The binder covered a surface of a bacterial PTS EIIA type-2 domain-containing protein that was made up of two helical stretches, part of a strand and the neighbouring loops, with a mixture of nonpolar, polar and charged side chains.

Target sequence: MNVTDILNKKRIITEFKSTSKEDVLNEMIDALRENENVIDLEKVRQVVLEREKIMSTGIGNGFAIPHGKTDGVKEIVAVFAKLKEPIDFDSVDGKPVNMIFLMVGREDAVSDHIKMLSRISRIMNKEEIHNKLMQAETADEILEIFEQEEKNL

Starting design, a helical minibinder of 88 residues: MESYEELKKKVKKKIKELPPEFREEYERLLKVIEEFIKKHPEASEEEKKAFLRFMWEAALEGESLQDNLELADKVYQMLKNGDDSLFQ

The two are predicted to dock like this:
Amino acid sequence: MNVTDILNKKRIITEFKSTSKEDVLNEMIDALRENENVIDLEKVRQVVLEREKIMSTGIGNGFAIPHGKTDGVKEIVAVFAKLKEPIDFDSVDGKPVNMIFLMVGREDAVSDHIKMLSRISRIMNKEEIHNKLMQAETADEILEIFEQEEKNL
Amino acid sequence: MESYEELKKKVKKKIKELPPEFREEYERLLKVIEEFIKKHPEASEEEKKAFLRFMWEAALEGESLQDNLELADKVYQMLKNGDDSLFQ
Repeated sequence: MNVTDILNKKRIITEFKSTSKEDVLNEMIDALRENENVIDLEKVRQVVLEREKIMSTGIGNGFAIPHGKTDGVKEIVAVFAKLKEPIDFDSVDGKPVNMIFLMVGREDAVSDHIKMLSRISRIMNKEEIHNKLMQAETADEILEIFEQEEKNL
Repeated sequence: MESYEELKKKVKKKIKELPPEFREEYERLLKVIEEFIKKHPEASEEEKKAFLRFMWEAALEGESLQDNLELADKVYQMLKNGDDSLFQ
């Protein structure tokens, strides 16, 4: 399963009304409302926000991967956010975040969940790719960057 | 860019800020990461940092120390070789 199998134009957000961590996360979660694989959006919201409260998934490079597992999804779902202005995300490195890849998987699919986390983490650990994504102006450009980088894995 | 040791210090600081019920689990995870990195003196600074980040984000999905040790090996091979087929 590739990143571009779970991410499409409808779930790429480049403009937000909010500047707080919690509000940005809720806007991203709300983008999953009409996703065919989401059975219970409030379970999705609960598992993501509760995981993030334990310890921030922002651990470096202006990037965070809020995530969770729940029976509120049929299959793994994702949302990508690019923030024009970086926000305080309570990151481990103390730096603000400007890119967020949110993903929620099935409770019983731990291996698939970890595989996707590893793909995203690996792509986003490349500073050049982070910069390319920040320069991209459209959802199509963002998807092309992810598709191209997956070929290099 | 910061070193692995600098990033690890920040991780340790964050662990101490956790509620007590989560602190022990995260301390054990960090110990697993440290022991694994000691067994791989060939790892570059970038590989060590990537390993710390990924294990931190993902490894607590496992239920036991044995699960975390098995995950560490798979993650290291993935980072080293760029091959995630080990997660099949």

All structures and binding changes were computational predictions, and none was measured experimentally. Each trial made one substitution in the parent, the best design up to that point, and was compared with it.

In trial 1, the F54L variant's predicted binding paralleled that of the starting design. F54, in binder helix 3, lay across target I114, L117, S118 and S121, whereas leucine reached only L117 and S118. Binder R53 also gained a hydrogen bond to the backbone of target I59. A smaller nonpolar side chain appeared adequate but offered no advantage, and F54 was kept.

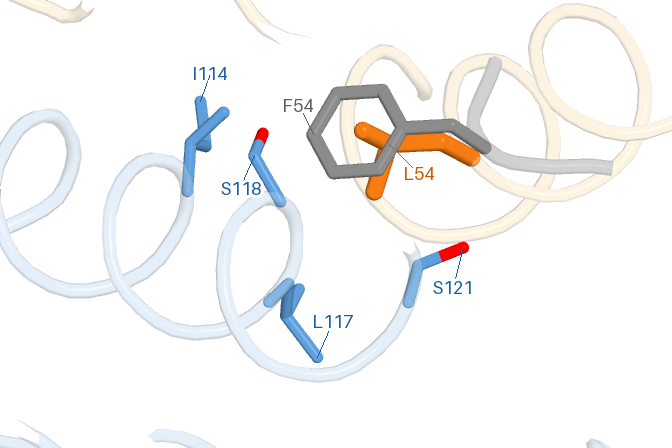
F54L beside target I114, L117, S118 and S121, with the old side chain gray, the new one orange and target residues blue. Dashes in these pictures mark polar contacts in a single prediction; the text goes by what most predictions agree on, which may be fewer bonds.

With M78E (trial 2), the binder was predicted to grip the target about as well as the parent did. M78, in binder helix 4, rested against target S118. Glutamate preserved that contact and added a hydrogen bond to S118 and a salt bridge with target R122. The cost of partly desolvating a carboxylate may have cancelled these gains, and methionine was retained.

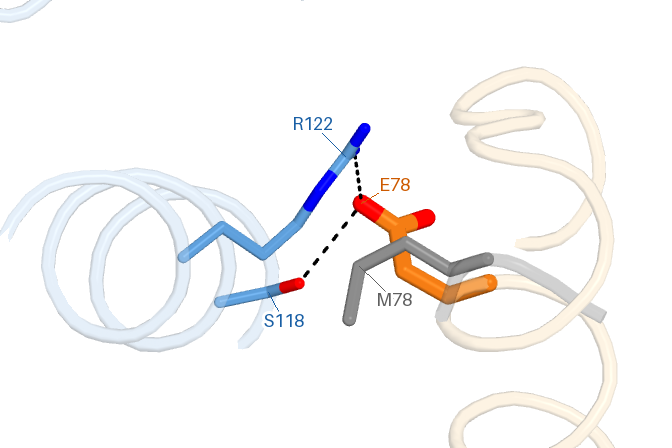
M78E with target S118 and R122.

In trial 3, the E57L variant's modelled grip was tighter than before. E57, in binder helix 3, had touched only target I65. Leucine nestled among target T57, I59, I65 and H67, and its backbone formed a hydrogen bond to target R51. This largely nonpolar pocket probably suited a hydrocarbon better than a charge. Elsewhere, binder L7 met target V92, and binder K14 and R53 gained hydrogen bonds to the target backbone, while binder Y26 and W56 lost some packing. The variant became the parent.

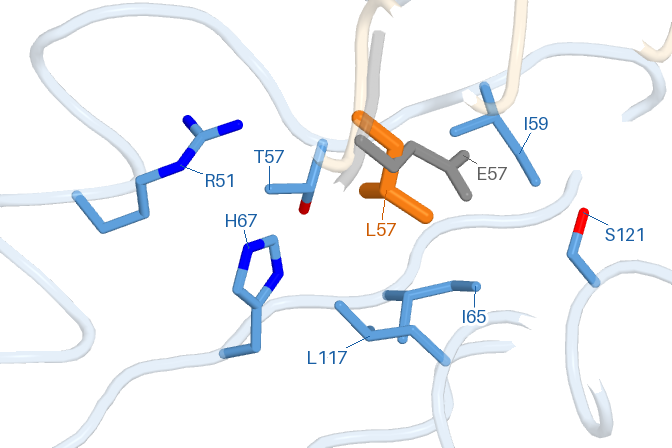
E57L among target R51, T57, I59, I65 and H67.

Evaluation of E61R (trial 4) suggested unchanged binding in the prediction. E61, in binder helix 3, formed a salt bridge with target K69 and leaned on target I114, while arginine found no lasting partner. Other contacts shifted, with binder L60 replacing L71 against target I114 and the backbone of binder Q88 bonding to target S111, which may have compensated. E61 was kept.

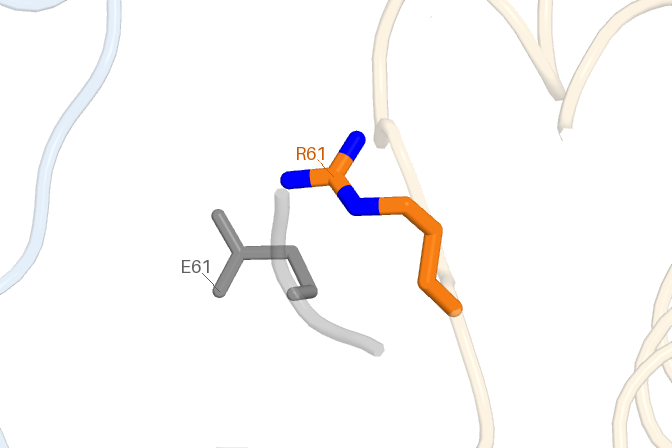
E61R with the old binder superposed on the new pose and no target residue near enough to be drawn.

The L7I variant (trial 5) matched the parent in computed binding. L7, in binder helix 1, touched target V92, and isoleucine did not maintain the contact. That interaction seemed to contribute little, and the parent was unchanged.

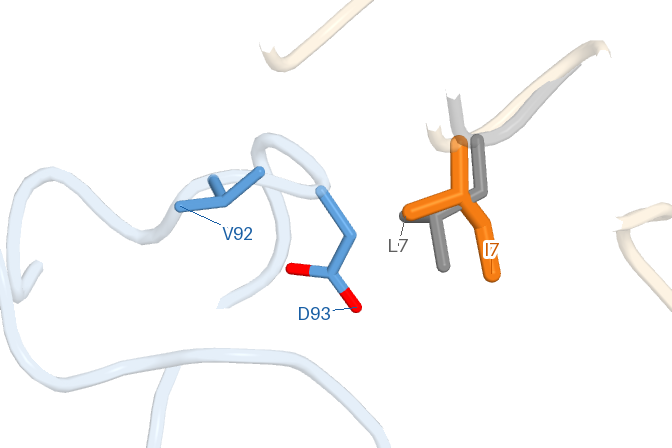
L7I near target V92 and D93.

With K14R (trial 6), the binder was expected to hold the target about equally well. K14, in binder helix 1, formed a salt bridge with target D90, bonded to its backbone and lay against target V92. Arginine kept both polar interactions, added a hydrogen bond to the backbone of target S91, and rested on target M55 and D90 instead of V92. Either cation apparently satisfied this acidic loop, and lysine stayed.

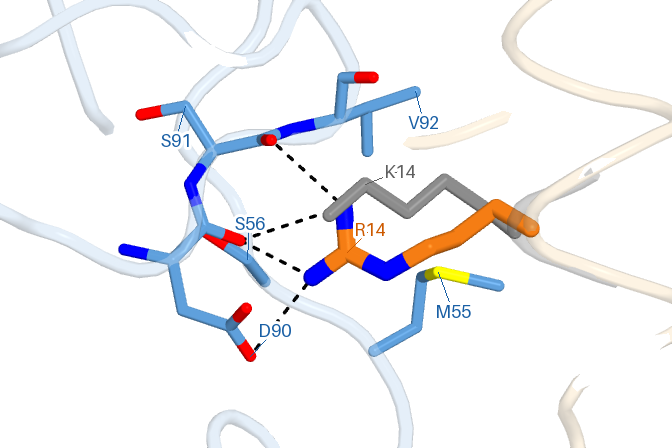
K14R with target M55, D90, S91 and V92.

In trial 7, the K57-bearing variant, L57K, had a far looser predicted grip than the parent. Leucine had occupied the pocket of target T57, I59, I65 and H67. With lysine, the binder could not be placed reliably on the target, so no new contacts could be assigned. An unfavourable charge in nonpolar surroundings was a plausible cause, and L57 was retained.

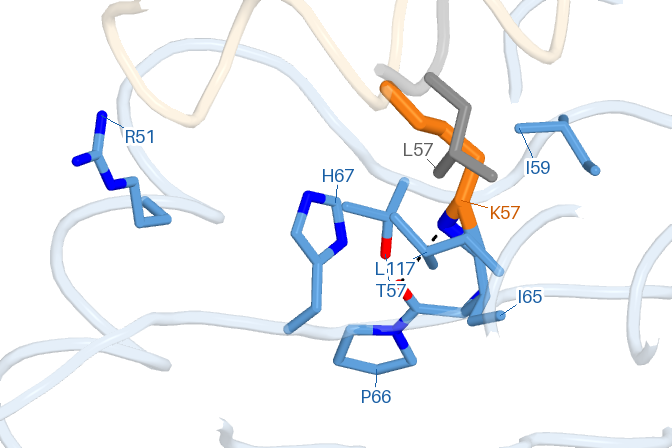
L57K with target R51, T57, I59, I65 and H67.

Modelling of A58I (trial 8) suggested better binding. A58, in binder helix 3, made no persistent contact, and isoleucine only grazed target L117. The adjacent binder L57 now reached L117 as well, although binder L7 and L71 lost packing and binder D84 lost its salt bridge with target R119. The added nonpolar bulk may have improved the local fit, but the contacts did not clearly explain the gain. The parent became E57L+A58I.

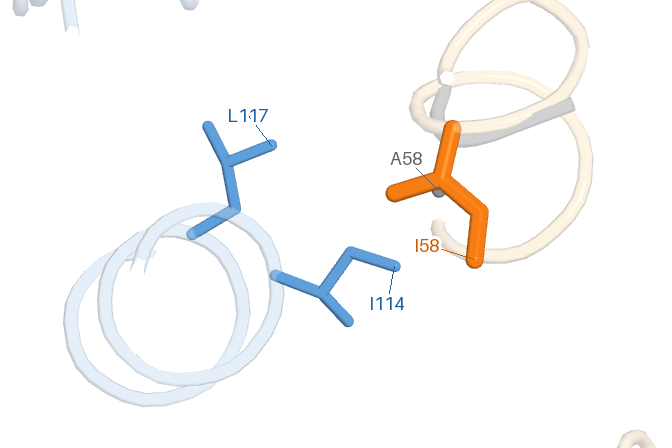
A58I beside target I114 and L117.

The M78F variant (trial 9) underperformed the parent in predicted binding. Methionine lay against target K115 and S118, whereas phenylalanine contacted target S118, R119 and R122 and bonded to R122 through its backbone. Despite further gains nearby, binder F54 lost target I114 and binder L57 lost target L117. The rigid ring may have disturbed the seating of binder helix 3, and it was not carried forward.

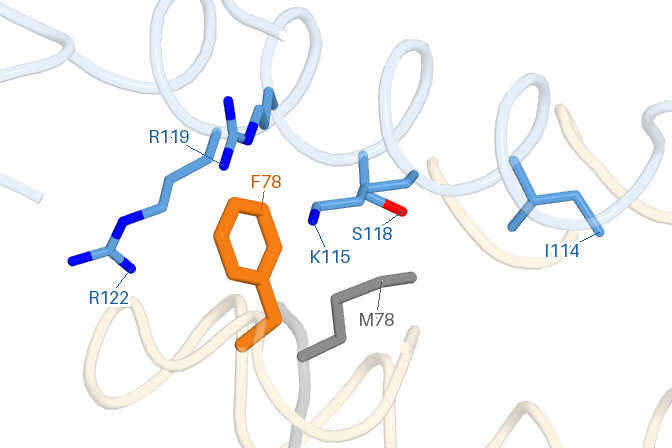
M78F with target I114, K115, S118, R119 and R122.

With R53Y (trial 10), the modelled hold on the target was about the same. R53, in binder helix 3, lay along target I59 and donated a hydrogen bond to its backbone. Tyrosine gave up that bond but covered both I59 and G60 of the target loop. Broader packing possibly balanced the loss, and R53 was kept.

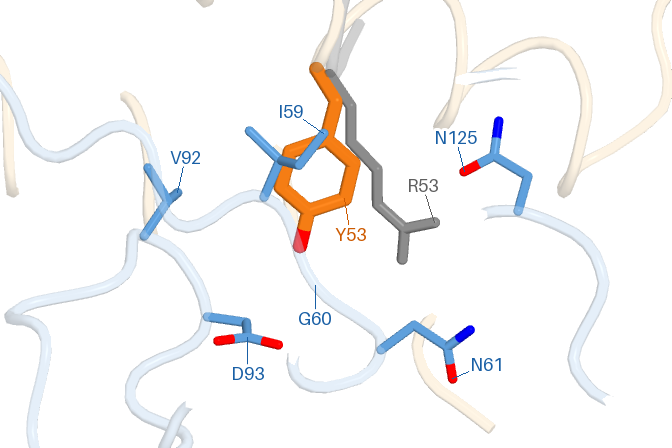
R53Y near target I59, G60 and N61.

In trial 11, the L79I variant's computed grip was looser than before. The backbone of L79, in binder helix 4, accepted a hydrogen bond from target R122, while isoleucine had no stable contact. Binder F87 also left target K115, although a few contacts formed elsewhere. Because β-branched residues are less comfortable in helices, a local backbone shift was a possible explanation. Leucine was retained.

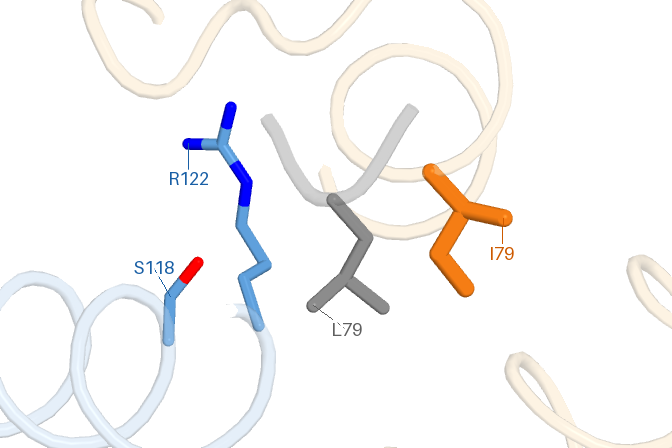
L79I with target S118 and R122.

The prediction for K10R (trial 12) pointed to poorer binding. K10, in binder helix 1, rested on target D93 and formed a hydrogen bond to its backbone. Arginine kept only the packing. Although the charge was conserved, the broader guanidinium group may have lacked the geometry for that bond, and contacts regained by binder L7, L71 and D84 evidently did not compensate. K10 was kept.

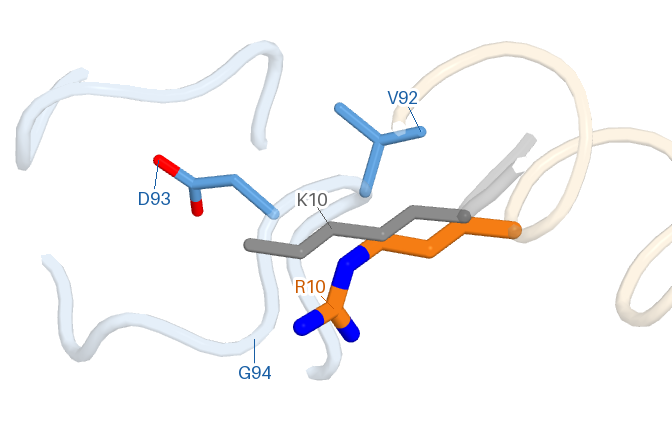
K10R beside target V92, D93 and G94.

Trial 13 repeated K14R, now on the E57L+A58I parent, and its predicted binding again paralleled the parent's. Arginine preserved the contacts of lysine with target M55, D90 and V92, and added packing against D90 and a hydrogen bond to the backbone of target S91. The additions brought no evident benefit, and the substitution was not adopted.

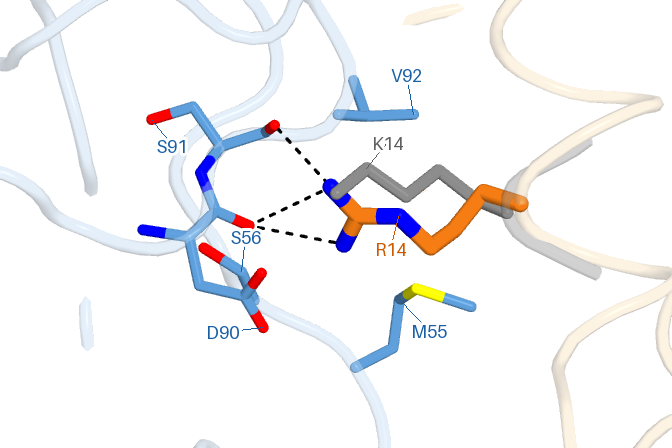
K14R among target M55, S56, D90, S91 and V92.

With L57D (trial 14), the binder was predicted to grip the target far worse. Aspartate retained the hydrogen bonds from its backbone to target R51 and H67, but none of the packing of leucine against target T57, I59, I65, H67 and L117. Binder K14 and R53 also lost their bonds to the target backbone. Taken with glutamate and lysine, this implied that the pocket disfavoured charge of either sign. L57 stayed.

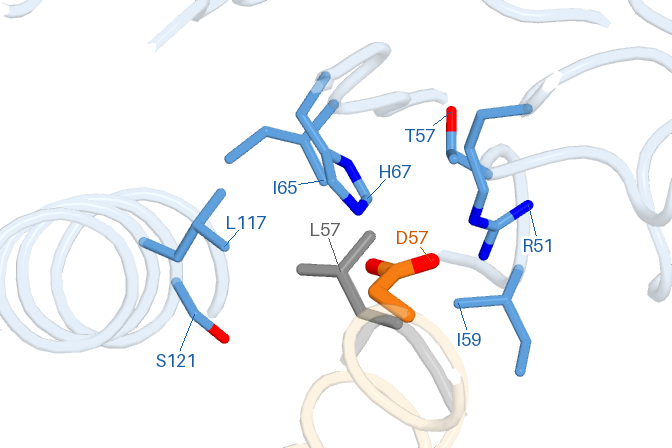
L57D with target R51, T57, I59, I65, H67 and L117.

In trial 15, the W56I variant's expected grip was tighter than the parent's. W56, in binder helix 3, lay against target M55, whereas isoleucine merely brushed target R51 and M55, and binder L57 lost its contact with target L117. The contacts did not account for the improvement, though removing the bulky indole may have let the helix settle more easily. The parent became E57L+A58I+W56I.

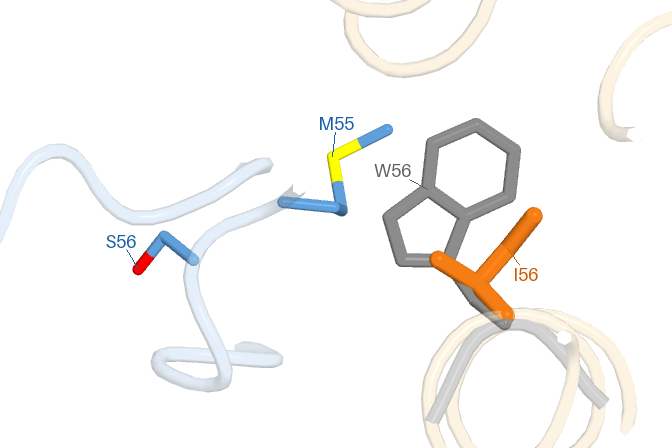
W56I near target M55 and S56.

Modelling of G62N (trial 16) indicated better binding. G62, in the loop after binder helix 3, had no consistent target contact, and asparagine made only a marginal one with target I114. Asparagine tolerates many of the turn conformations of glycine while being less flexible, so it may have steadied the loop, but the contacts alone gave no explanation. G62N was added to the parent.

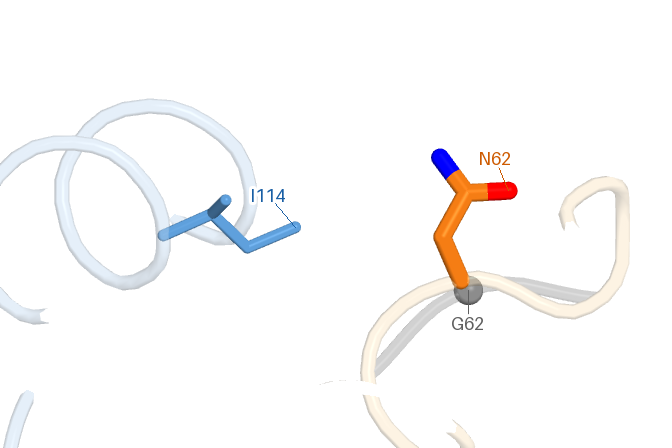
G62N beside target I114.

The F22R variant (trial 17) was on a par with the parent in computed binding. F22, in binder helix 2, touched target I54, and arginine did likewise, presumably through the aliphatic part of its side chain. An aromatic ring did not seem necessary there, but in the absence of a gain F22 was kept.

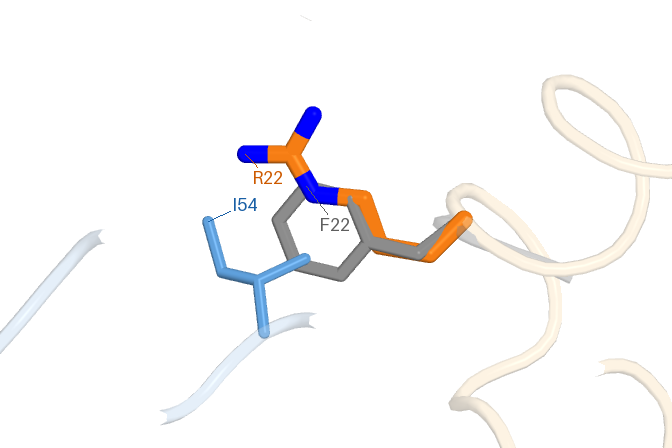
F22R with target I54.

With L57I (trial 18), the binder was predicted to grip about as well as before. Isoleucine kept the packing against target I59 and I65 but not that against target T57 and H67, and its backbone bonded to target H67 as well as R51. Binder I56 also reached target I59. Nonpolar contact with the two target isoleucines thus appeared to matter more than exact side-chain shape. Leucine was retained.

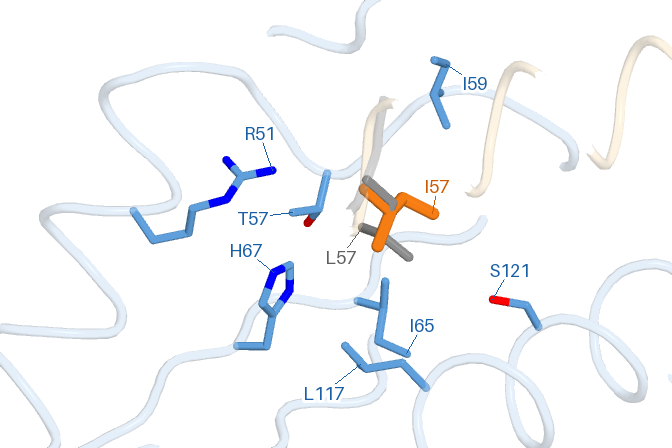
L57I among target R51, T57, I59, I65 and H67.

The best design overall was W56I+E57L+A58I+G62N. Its predicted binding was far better than that of the starting design, and its interface was modelled with confidence.

Final sequence: MESYEELKKKVKKKIKELPPEFREEYERLLKVIEEFIKKHPEASEEEKKAFLRFMILIALENESLQDNLELADKVYQMLKNGDDSLFQ

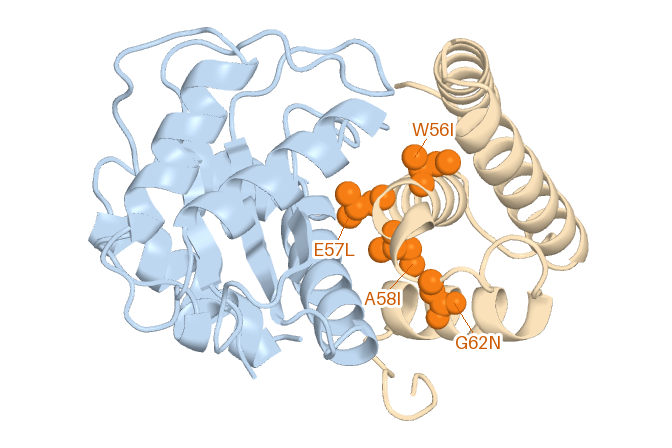
The whole final complex, with the target pale blue, the binder pale orange and the side chains that differ from the start shown as orange spheres.

The predictions favoured an interface centred on binder helix 3. The clearest preference was at binder position 57, for leucine or isoleucine against target I59 and I65. Beside it, phenylalanine or leucine at binder position 54 and isoleucine at 58 faced the target helix bearing I114 and L117, with binder I58 resting on I114 in the final model. Isoleucine was preferred to tryptophan at binder position 56, and asparagine to glycine at 62, although neither made much direct contact.

Around this centre, the predictions favoured binder K10 bonded to the backbone of target D93, lysine or arginine at binder position 14 opposite target D90, and binder L79 presenting its backbone to target R122. Binder positions 22, 53 and 61 accepted the alternatives tried, and extra polar contacts at 14 and 78 brought no predicted gain. The changes to avoid were above all a charge at binder position 57, and also phenylalanine at 78 and the seemingly conservative L79I and K10R.